# Side-chain swaps in a minibinder against NusB

The target is the transcription antitermination protein NusB from Eubacteriales: MKLKEKRELLFRLLFGQSFHVNQCLDKEEIEVFTKEEKAISEADKDLVLKEIMEIKANLPEIDERIDRKVERWNTKTMARVELAILRLMVYELFYKKETPVRVLANDAVRLATSYGQEASYRFVNGALAKILEELPNEEDNGQSID

The starting design is an 82-residue minibinder: MTKEEKLKKLFNKYKEKFKKNKTISKEDLEKFVEEMFNIQEPDELSDDDDIDDDDIEIMKKNLYNELRLFLKLVMGVEEEEQ

The two are predicted to dock like this:
Amino acid sequence: MKLKEKRELLFRLLFGQSFHVNQCLDKEEIEVFTKEEKAISEADKDLVLKEIMEIKANLPEIDERIDRKVERWNTKTMARVELAILRLMVYELFYKKETPVRVLANDAVRLATSYGQEASYRFVNGALAKILEELPNEEDNGQSID
Amino acid sequence: MTKEEKLKKLFNKYKEKFKKNKTISKEDLEKFVEEMFNIQEPDELSDDDDIDDDDIEIMKKNLYNELRLFLKLVMGVEEEEQ
């Protein structure tokens, strides 16, 4: 599957998990959140499962990074769509480190526009801009965007 | 009863109401939001004195829109047209 499609699936999984209805993370849960017109291979399910488990394992640190950069709303009170986007972006930026910042910023906008409310785009952009201030500039030149 | 068990029970209650037509009325969705908000938020809200009544209204509006999205994504349920 393409990286953009995987990020959207991870977003949908994170969004669904924020309701605290089911903590089970298996291939059946991945299928529930896959778009109906898309086939997903067993290898792609394994990759998605690995990444969602990595996000959940680091969630306290991910949320702390978000919380120190947002002002009125925090990870306990913000809209679940916005939370899922920011959690995914912090994971991609600080843990995975494989995708250029500009690509991630564009995907954050796309997800906020597709799934969020009118104000979601503004909130996500503002929060992400502040989170990006914590990126190491000199040690990650190959992943930085001018 | 745990918060997770209460939420599962609540979801099963509403699942019965929309399983035939895969639709939910605005009235039922508003009730679902109110019941879910009362399960998920009271402990966190009681510990945070900075949240006022206007913030609670915003949180309930967000929950309405997000629950509608969740039901559509997970169960294929649409809100009824009026």

The site on NusB combines nonpolar residues, including Phe15, Phe19, Val21, Phe33 and Trp73, with polar ones such as Arg72, Arg80 and Gln117. The binder meets it mainly through helix 3, assisted by helices 1 and 2. All structures and outcomes here are computed, and nothing has been measured in the laboratory. Each mutant is made from, and compared with, the best design so far, called the current lead.

## Along helix 3

Met59Asn replaces a binder helix 3 residue that lies against the target's Trp73 and Thr77. All told, the variant is predicted to bind much more weakly. Asn59 holds no lasting contact, the binder shifts, and its Gln40 and Asp55 lose their links to NusB's Arg80 and Arg72. A short amide probably cannot cover the tryptophan as methionine does.

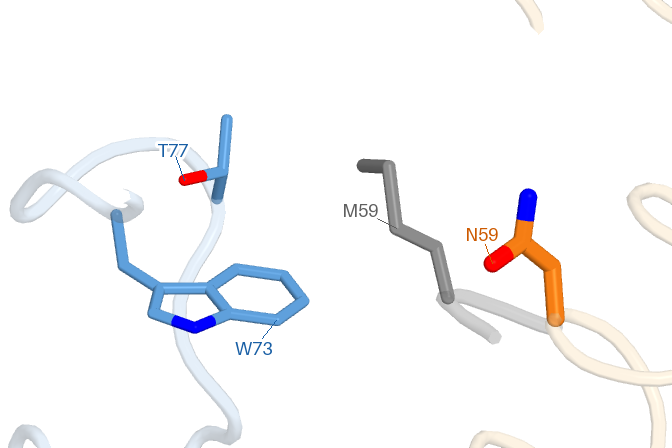
Met59Asn beside target Trp73 and Thr77, with the old side chain gray, the new one orange and target residues blue. Each close-up shows one of several predicted models, with close polar atoms joined by dashes; only those that persist from model to model count as bonds in the text.

Leu73Glu puts a charge where the binder's leucine touches the target's Phe15. With this swap, the modelled complex seems more loosely bound. Glu73 forms a backbone hydrogen bond with target Arg12 but leaves Phe15, while binder Asn62 and Asn65 also lose contacts. The new bond apparently does not repay the loss of nonpolar packing.

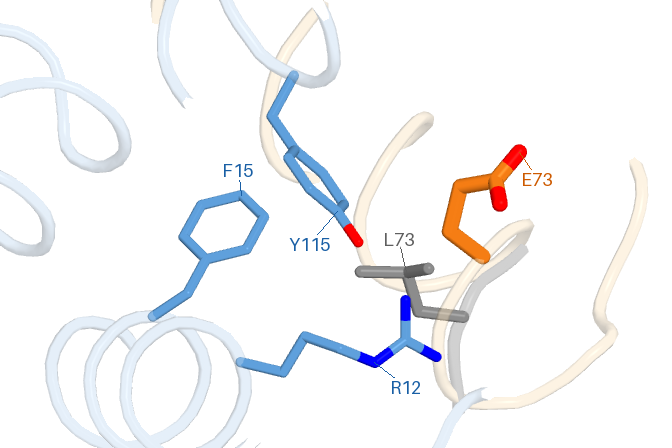
Leu73Glu with target Arg12, Phe15 and Tyr115.

## Helix 2 and the adjoining loop

Gln40Glu alters a binder helix 2 residue that hydrogen-bonds to the target's Arg80. The mutant is classed as neutral for predicted affinity. The hydrogen bond becomes a salt bridge, whose extra attraction may be offset by the cost of taking water away from the charges.

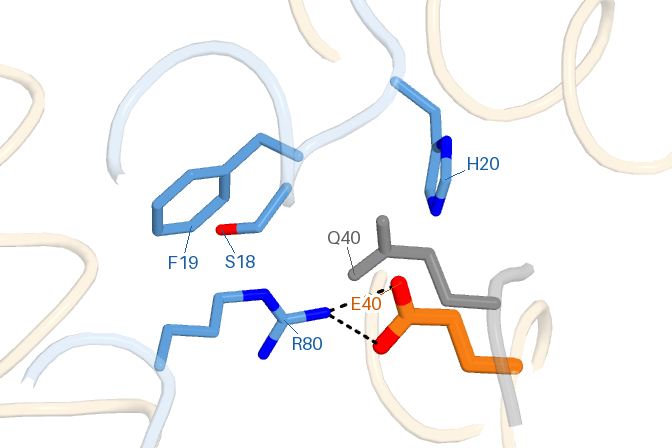
Gln40Glu with target Ser18, Phe19, His20 and Arg80.

Glu41Ile changes the next binder residue, a loop position with no persistent target contact. In the prediction, it matches the current lead. Isoleucine finds no partner either, which likely explains the indifference.

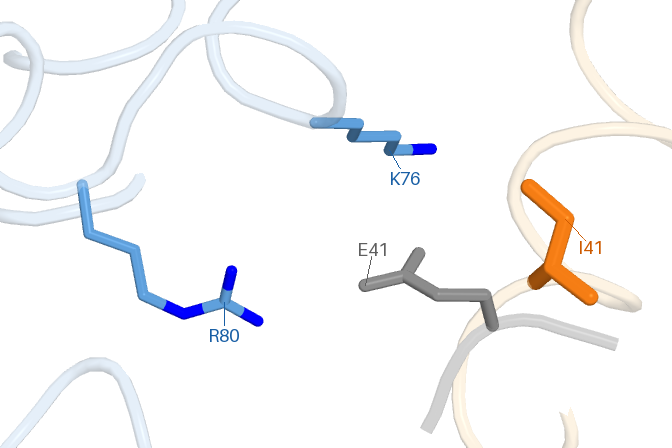
Glu41Ile with target Lys76 and Arg80.

## Helix 1 at the Val21 loop

Phe11Leu removes a ring from binder helix 1 that rests on the target's Val21. This mutant looks like a large step backward in predicted binding. Leu11 touches target Phe19 and His20 instead, and helix 3 loses contacts with NusB's Trp73, Ala79 and Val32. The ring may help seat the binder as a whole.

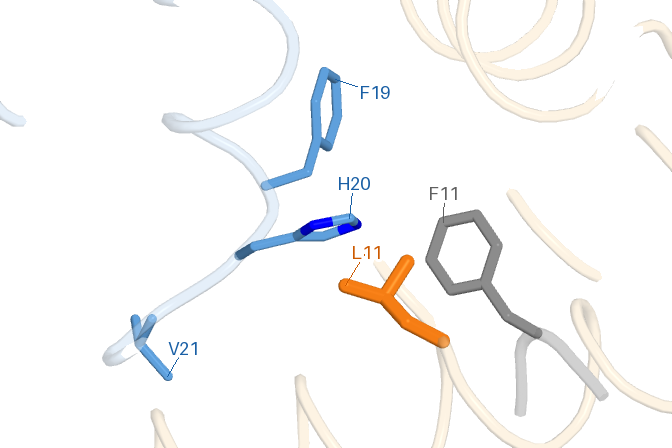
Phe11Leu with target Phe19, His20 and Val21.

Phe11Tyr adds a hydroxyl to that same ring beside target Val21. Overall, the variant is expected to bind no differently. Tyr11 keeps the Val21 contact, with some reshuffling elsewhere. Together, the two swaps suggest that this position needs an aromatic side chain and that staying nonpolar is not enough.

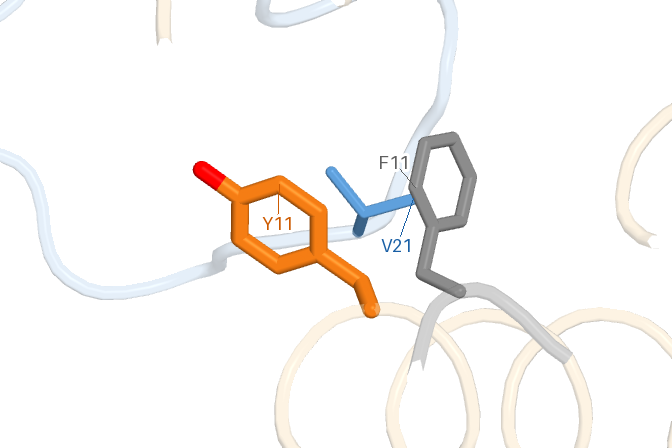
Phe11Tyr with target Val21.

## Helix 3 and the loop before it

Glu66Trp replaces a binder residue that touches the target's Phe15, Ala79 and Arg80, forms a salt bridge with Arg80, and hydrogen-bonds to the backbone of Arg80 and Val81. With tryptophan here, the computed complex seems far more loosely bound. No reliable binding arrangement emerges, so new contacts cannot be assigned. The bulky ring probably fits poorly, and it cannot accept hydrogen bonds as a carboxylate does.

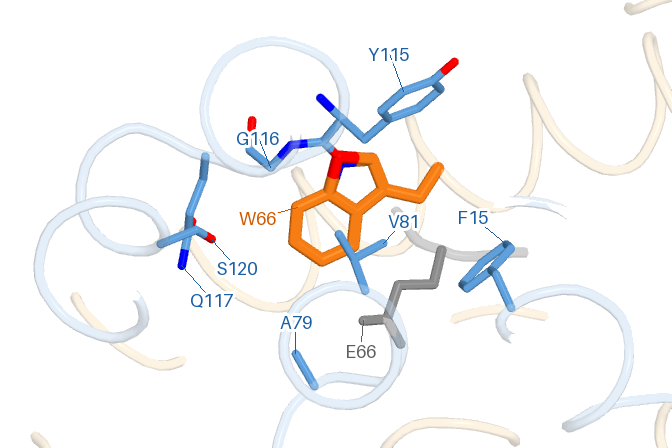
Glu66Trp with target Phe15, Ala79, Val81, Tyr115, Gly116, Gln117 and Ser120.

Leu69Ile changes the branching of a binder side chain set against the target's Phe15 and Tyr115. Its predicted effect on affinity is neutral. Ile69 reaches both rings, and the hydrogen bond to target Gln117 passes from binder Asn65 to Asn62. Either aliphatic shape seems adequate.

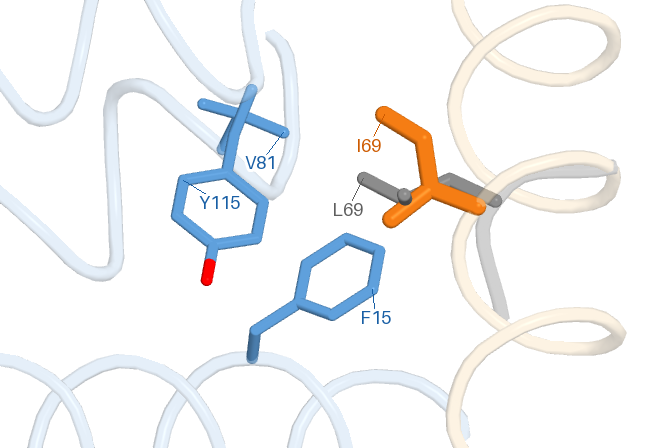
Leu69Ile with target Phe15, Val81 and Tyr115.

Ile51Gln affects a binder loop residue that only grazes the target's Thr77. The mutant underperforms the current lead in predicted binding. Gln51 has no stable partner, and binder Val74 loses touch with target Val32. These small changes do not readily explain the decline.

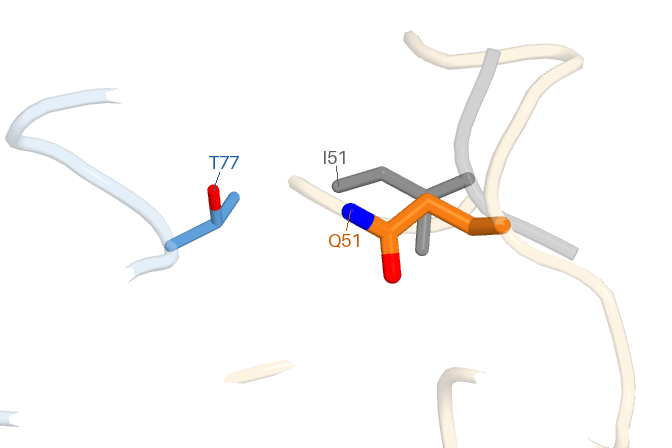
Ile51Gln with target Thr77.

Leu69Gln brings an amide to the binder position contacting target Phe15 and Tyr115. In the model, this looks like a step backward. Gln69 merely brushes Tyr115 and Gln117, the binder moves, and the links from its Gln40 and Asp55 to the target's arginines disappear. Since isoleucine is tolerated, lost nonpolar character is the likely cause.

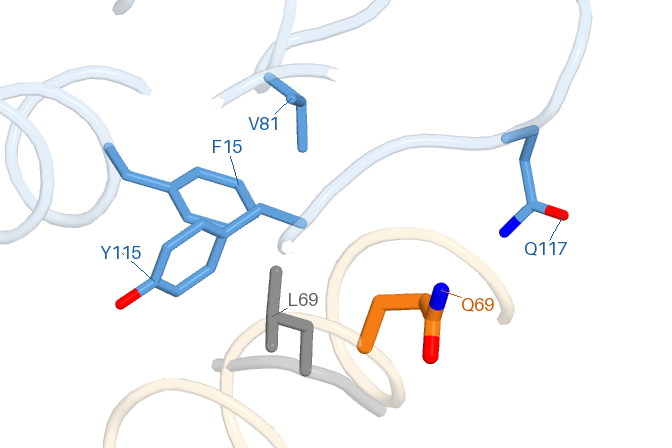
Leu69Gln with target Phe15, Val81, Tyr115 and Gln117.

## Near Phe33

Val74Ser places a small polar residue where binder helix 3 meets the target's Val32 and Phe33. On balance, the variant is predicted to bind more strongly, and it becomes the current lead. Ser74 retains only Phe33, so its own contacts do not account for the gain. A smaller side chain may let the helix settle differently, as neighboring Leu73 now reaches target Arg12 and Phe33 too.

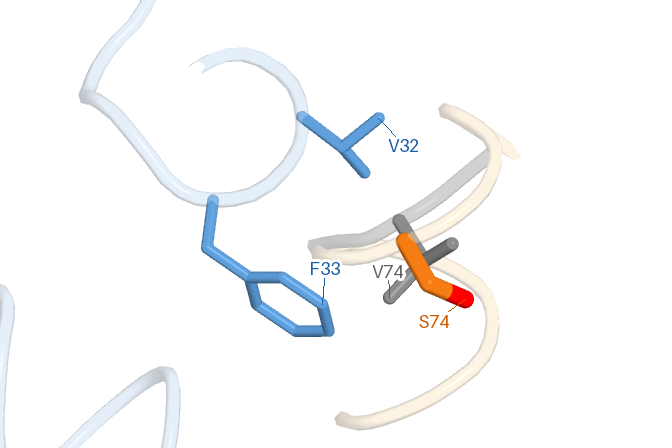
Val74Ser with target Val32 and Phe33.

Leu73Tyr, made on the Ser74 background, enlarges the binder residue now touching target Arg12, Phe15 and Phe33. With this swap, the predicted complex seems much more loosely bound. Tyr73 contacts Arg12 and Tyr115 but neither phenylalanine, and binder Glu66 trades its Arg80 salt bridge for contacts with Val81. Both replacements at position 73 give up Phe15, suggesting that leucine suits this spot in shape as well as chemistry.

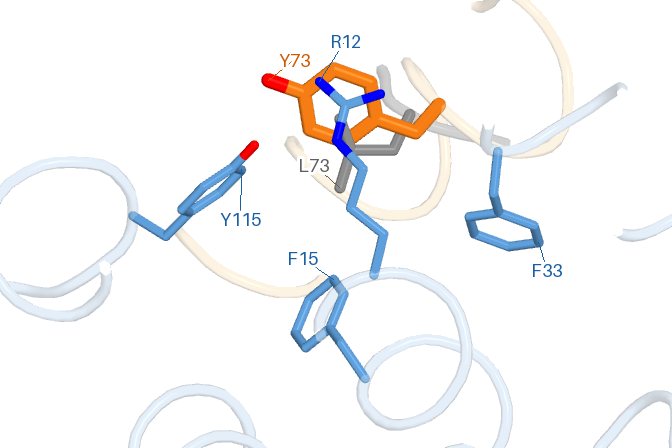
Leu73Tyr with target Arg12, Phe15, Phe33 and Tyr115.

## Across helices 1 and 3

Lys8Tyr changes a binder helix 1 residue that, in the current lead, scarcely reaches the target's Val21. The mutant is classed as affinity-neutral by prediction. Tyrosine makes the same marginal contact, so its ring probably buries little surface.

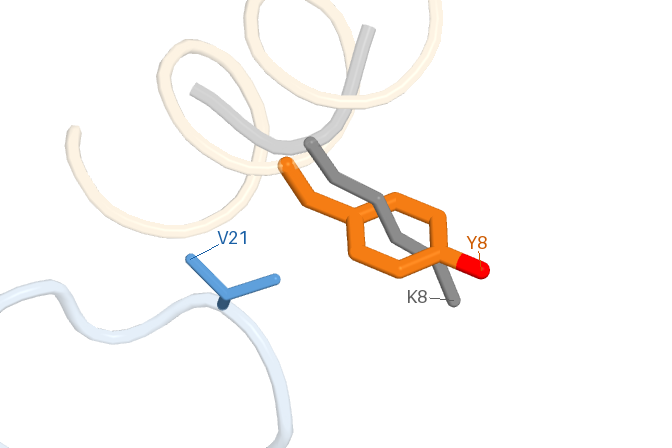
Lys8Tyr with target Val21.

Met59Gln substitutes a polar side chain of similar length for the binder methionine on target Trp73 and Thr77. Its computed binding falls short of the current lead's. Like asparagine, glutamine sustains no contact. Length alone therefore seems insufficient, and methionine's nonpolar surface is probably what counts.

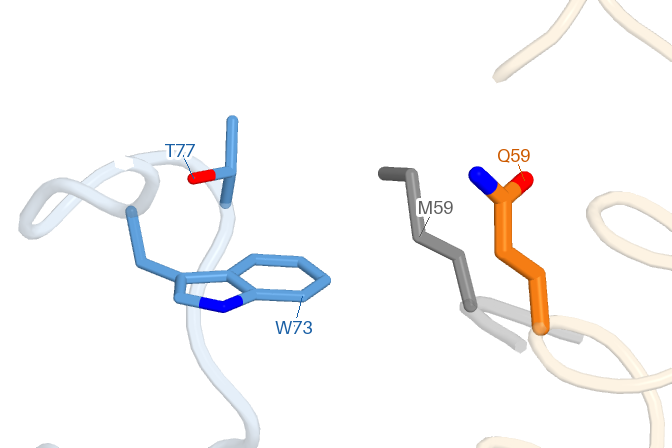
Met59Gln with target Trp73 and Thr77.

Glu66Asp shortens the binder's acidic side chain, which in the current lead touches target Phe15, Ala79 and Arg80 and binds Arg80 through a salt bridge and a backbone hydrogen bond. The mutant looks like an improvement in predicted binding and becomes the current lead. Asp66 gives up Ala79 and the salt bridge, keeps its packing against Phe15 and Arg80, and hydrogen-bonds to the backbone of both Arg80 and Val81. The starting glutamate also reached both backbone groups, but the shorter, less flexible aspartate may hold them more economically.

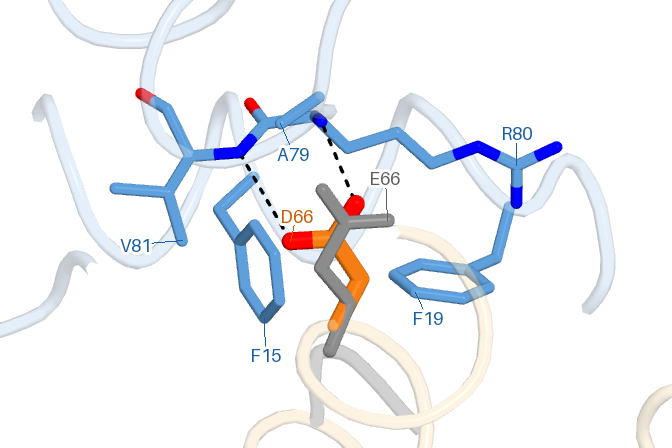
Glu66Asp with target Phe15, Phe19, Ala79, Arg80 and Val81.

## The interface rim

Lys8Gln, made with Ser74 and Asp66 in place, removes the binder charge at the fringe of target Val21. Altogether, the variant is expected to bind no differently. Gln8 gains a hydrogen bond to the backbone of target Asn22, but a bond at the rim probably competes with water and adds little.

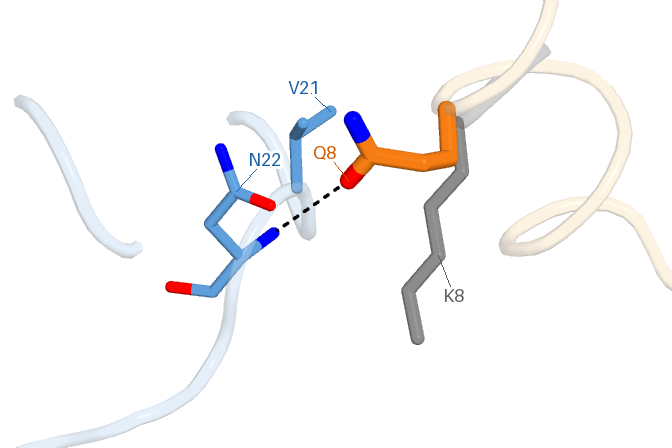
Lys8Gln with target Val21 and Asn22.

Ile51Lys introduces a charge at a binder loop position that now has no regular target contact. With lysine here, the modelled complex seems just as tightly bound. Lys51 lies against target Trp73 without evident benefit. Its tolerance argues against a simple need for a nonpolar residue, although glutamine was tested on an earlier lead.

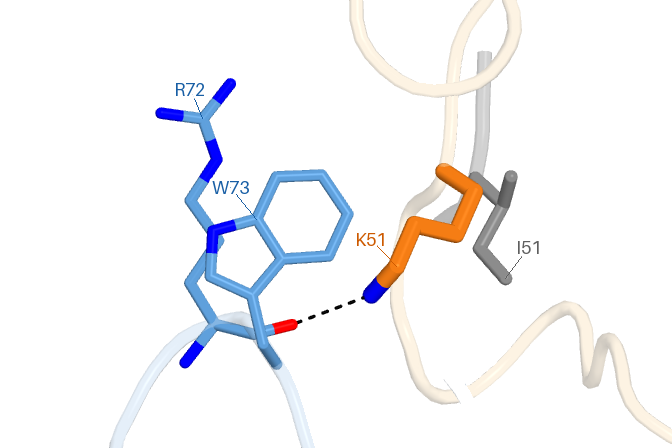
Ile51Lys with target Arg72 and Trp73.

Asp47Ile removes a charge from the same binder loop, at a position with no sustained target contact. For predicted affinity, the mutant is neutral. Ile47 also stays clear of NusB, presumably too distant to matter.

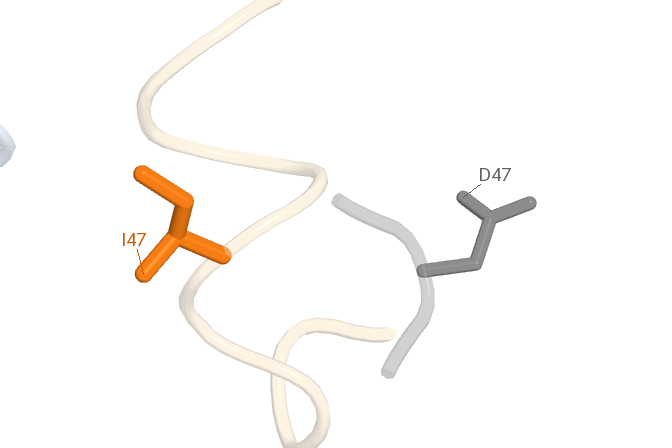
Asp47Ile, with the old binder laid onto the new pose and no target residue close enough to draw.

## The resulting design

The best design carries Val74Ser and Glu66Asp. It has a confidently modelled interface and is predicted to bind far better than the starting design.

Its sequence is: MTKEEKLKKLFNKYKEKFKKNKTISKEDLEKFVEEMFNIQEPDELSDDDDIDDDDIEIMKKNLYNDLRLFLKLSMGVEEEEQ

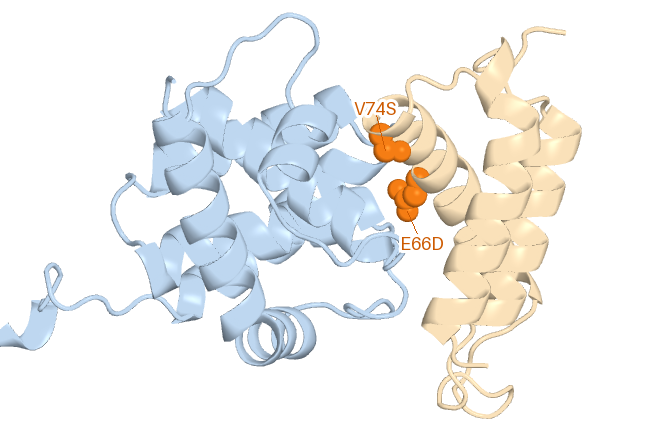
The whole final complex, with the target pale blue, the binder pale orange and side chains that differ from the start as orange spheres.

## What NusB wants from a binder

The predictions favor a helix that presents well-fitted nonpolar side chains to the target's aromatic residues. On the binder, this means methionine at 59 against Trp73 and Thr77, leucine or isoleucine at 69 against Phe15 and Tyr115, and leucine at 73 against Phe15 and Phe33. Binder Phe70 also lies on target Phe15, Gly16 and Phe19, though no swap tests it. From helix 1, phenylalanine or tyrosine at 11 is favored against target Val21.

Two smaller polar residues are also preferred: aspartate at binder position 66, addressing the backbone of target Arg80 and Val81, and serine at 74, beside target Phe33. Binder positions 8, 40, 41 and 47 tolerate the swaps tried, and a new salt bridge or hydrogen bond at the rim brings no predicted gain.

The predictions argue against amides at binder positions 59 and 69, glutamate or tyrosine at 73, tryptophan at 66, leucine at 11 and, for unclear reasons, glutamine at 51.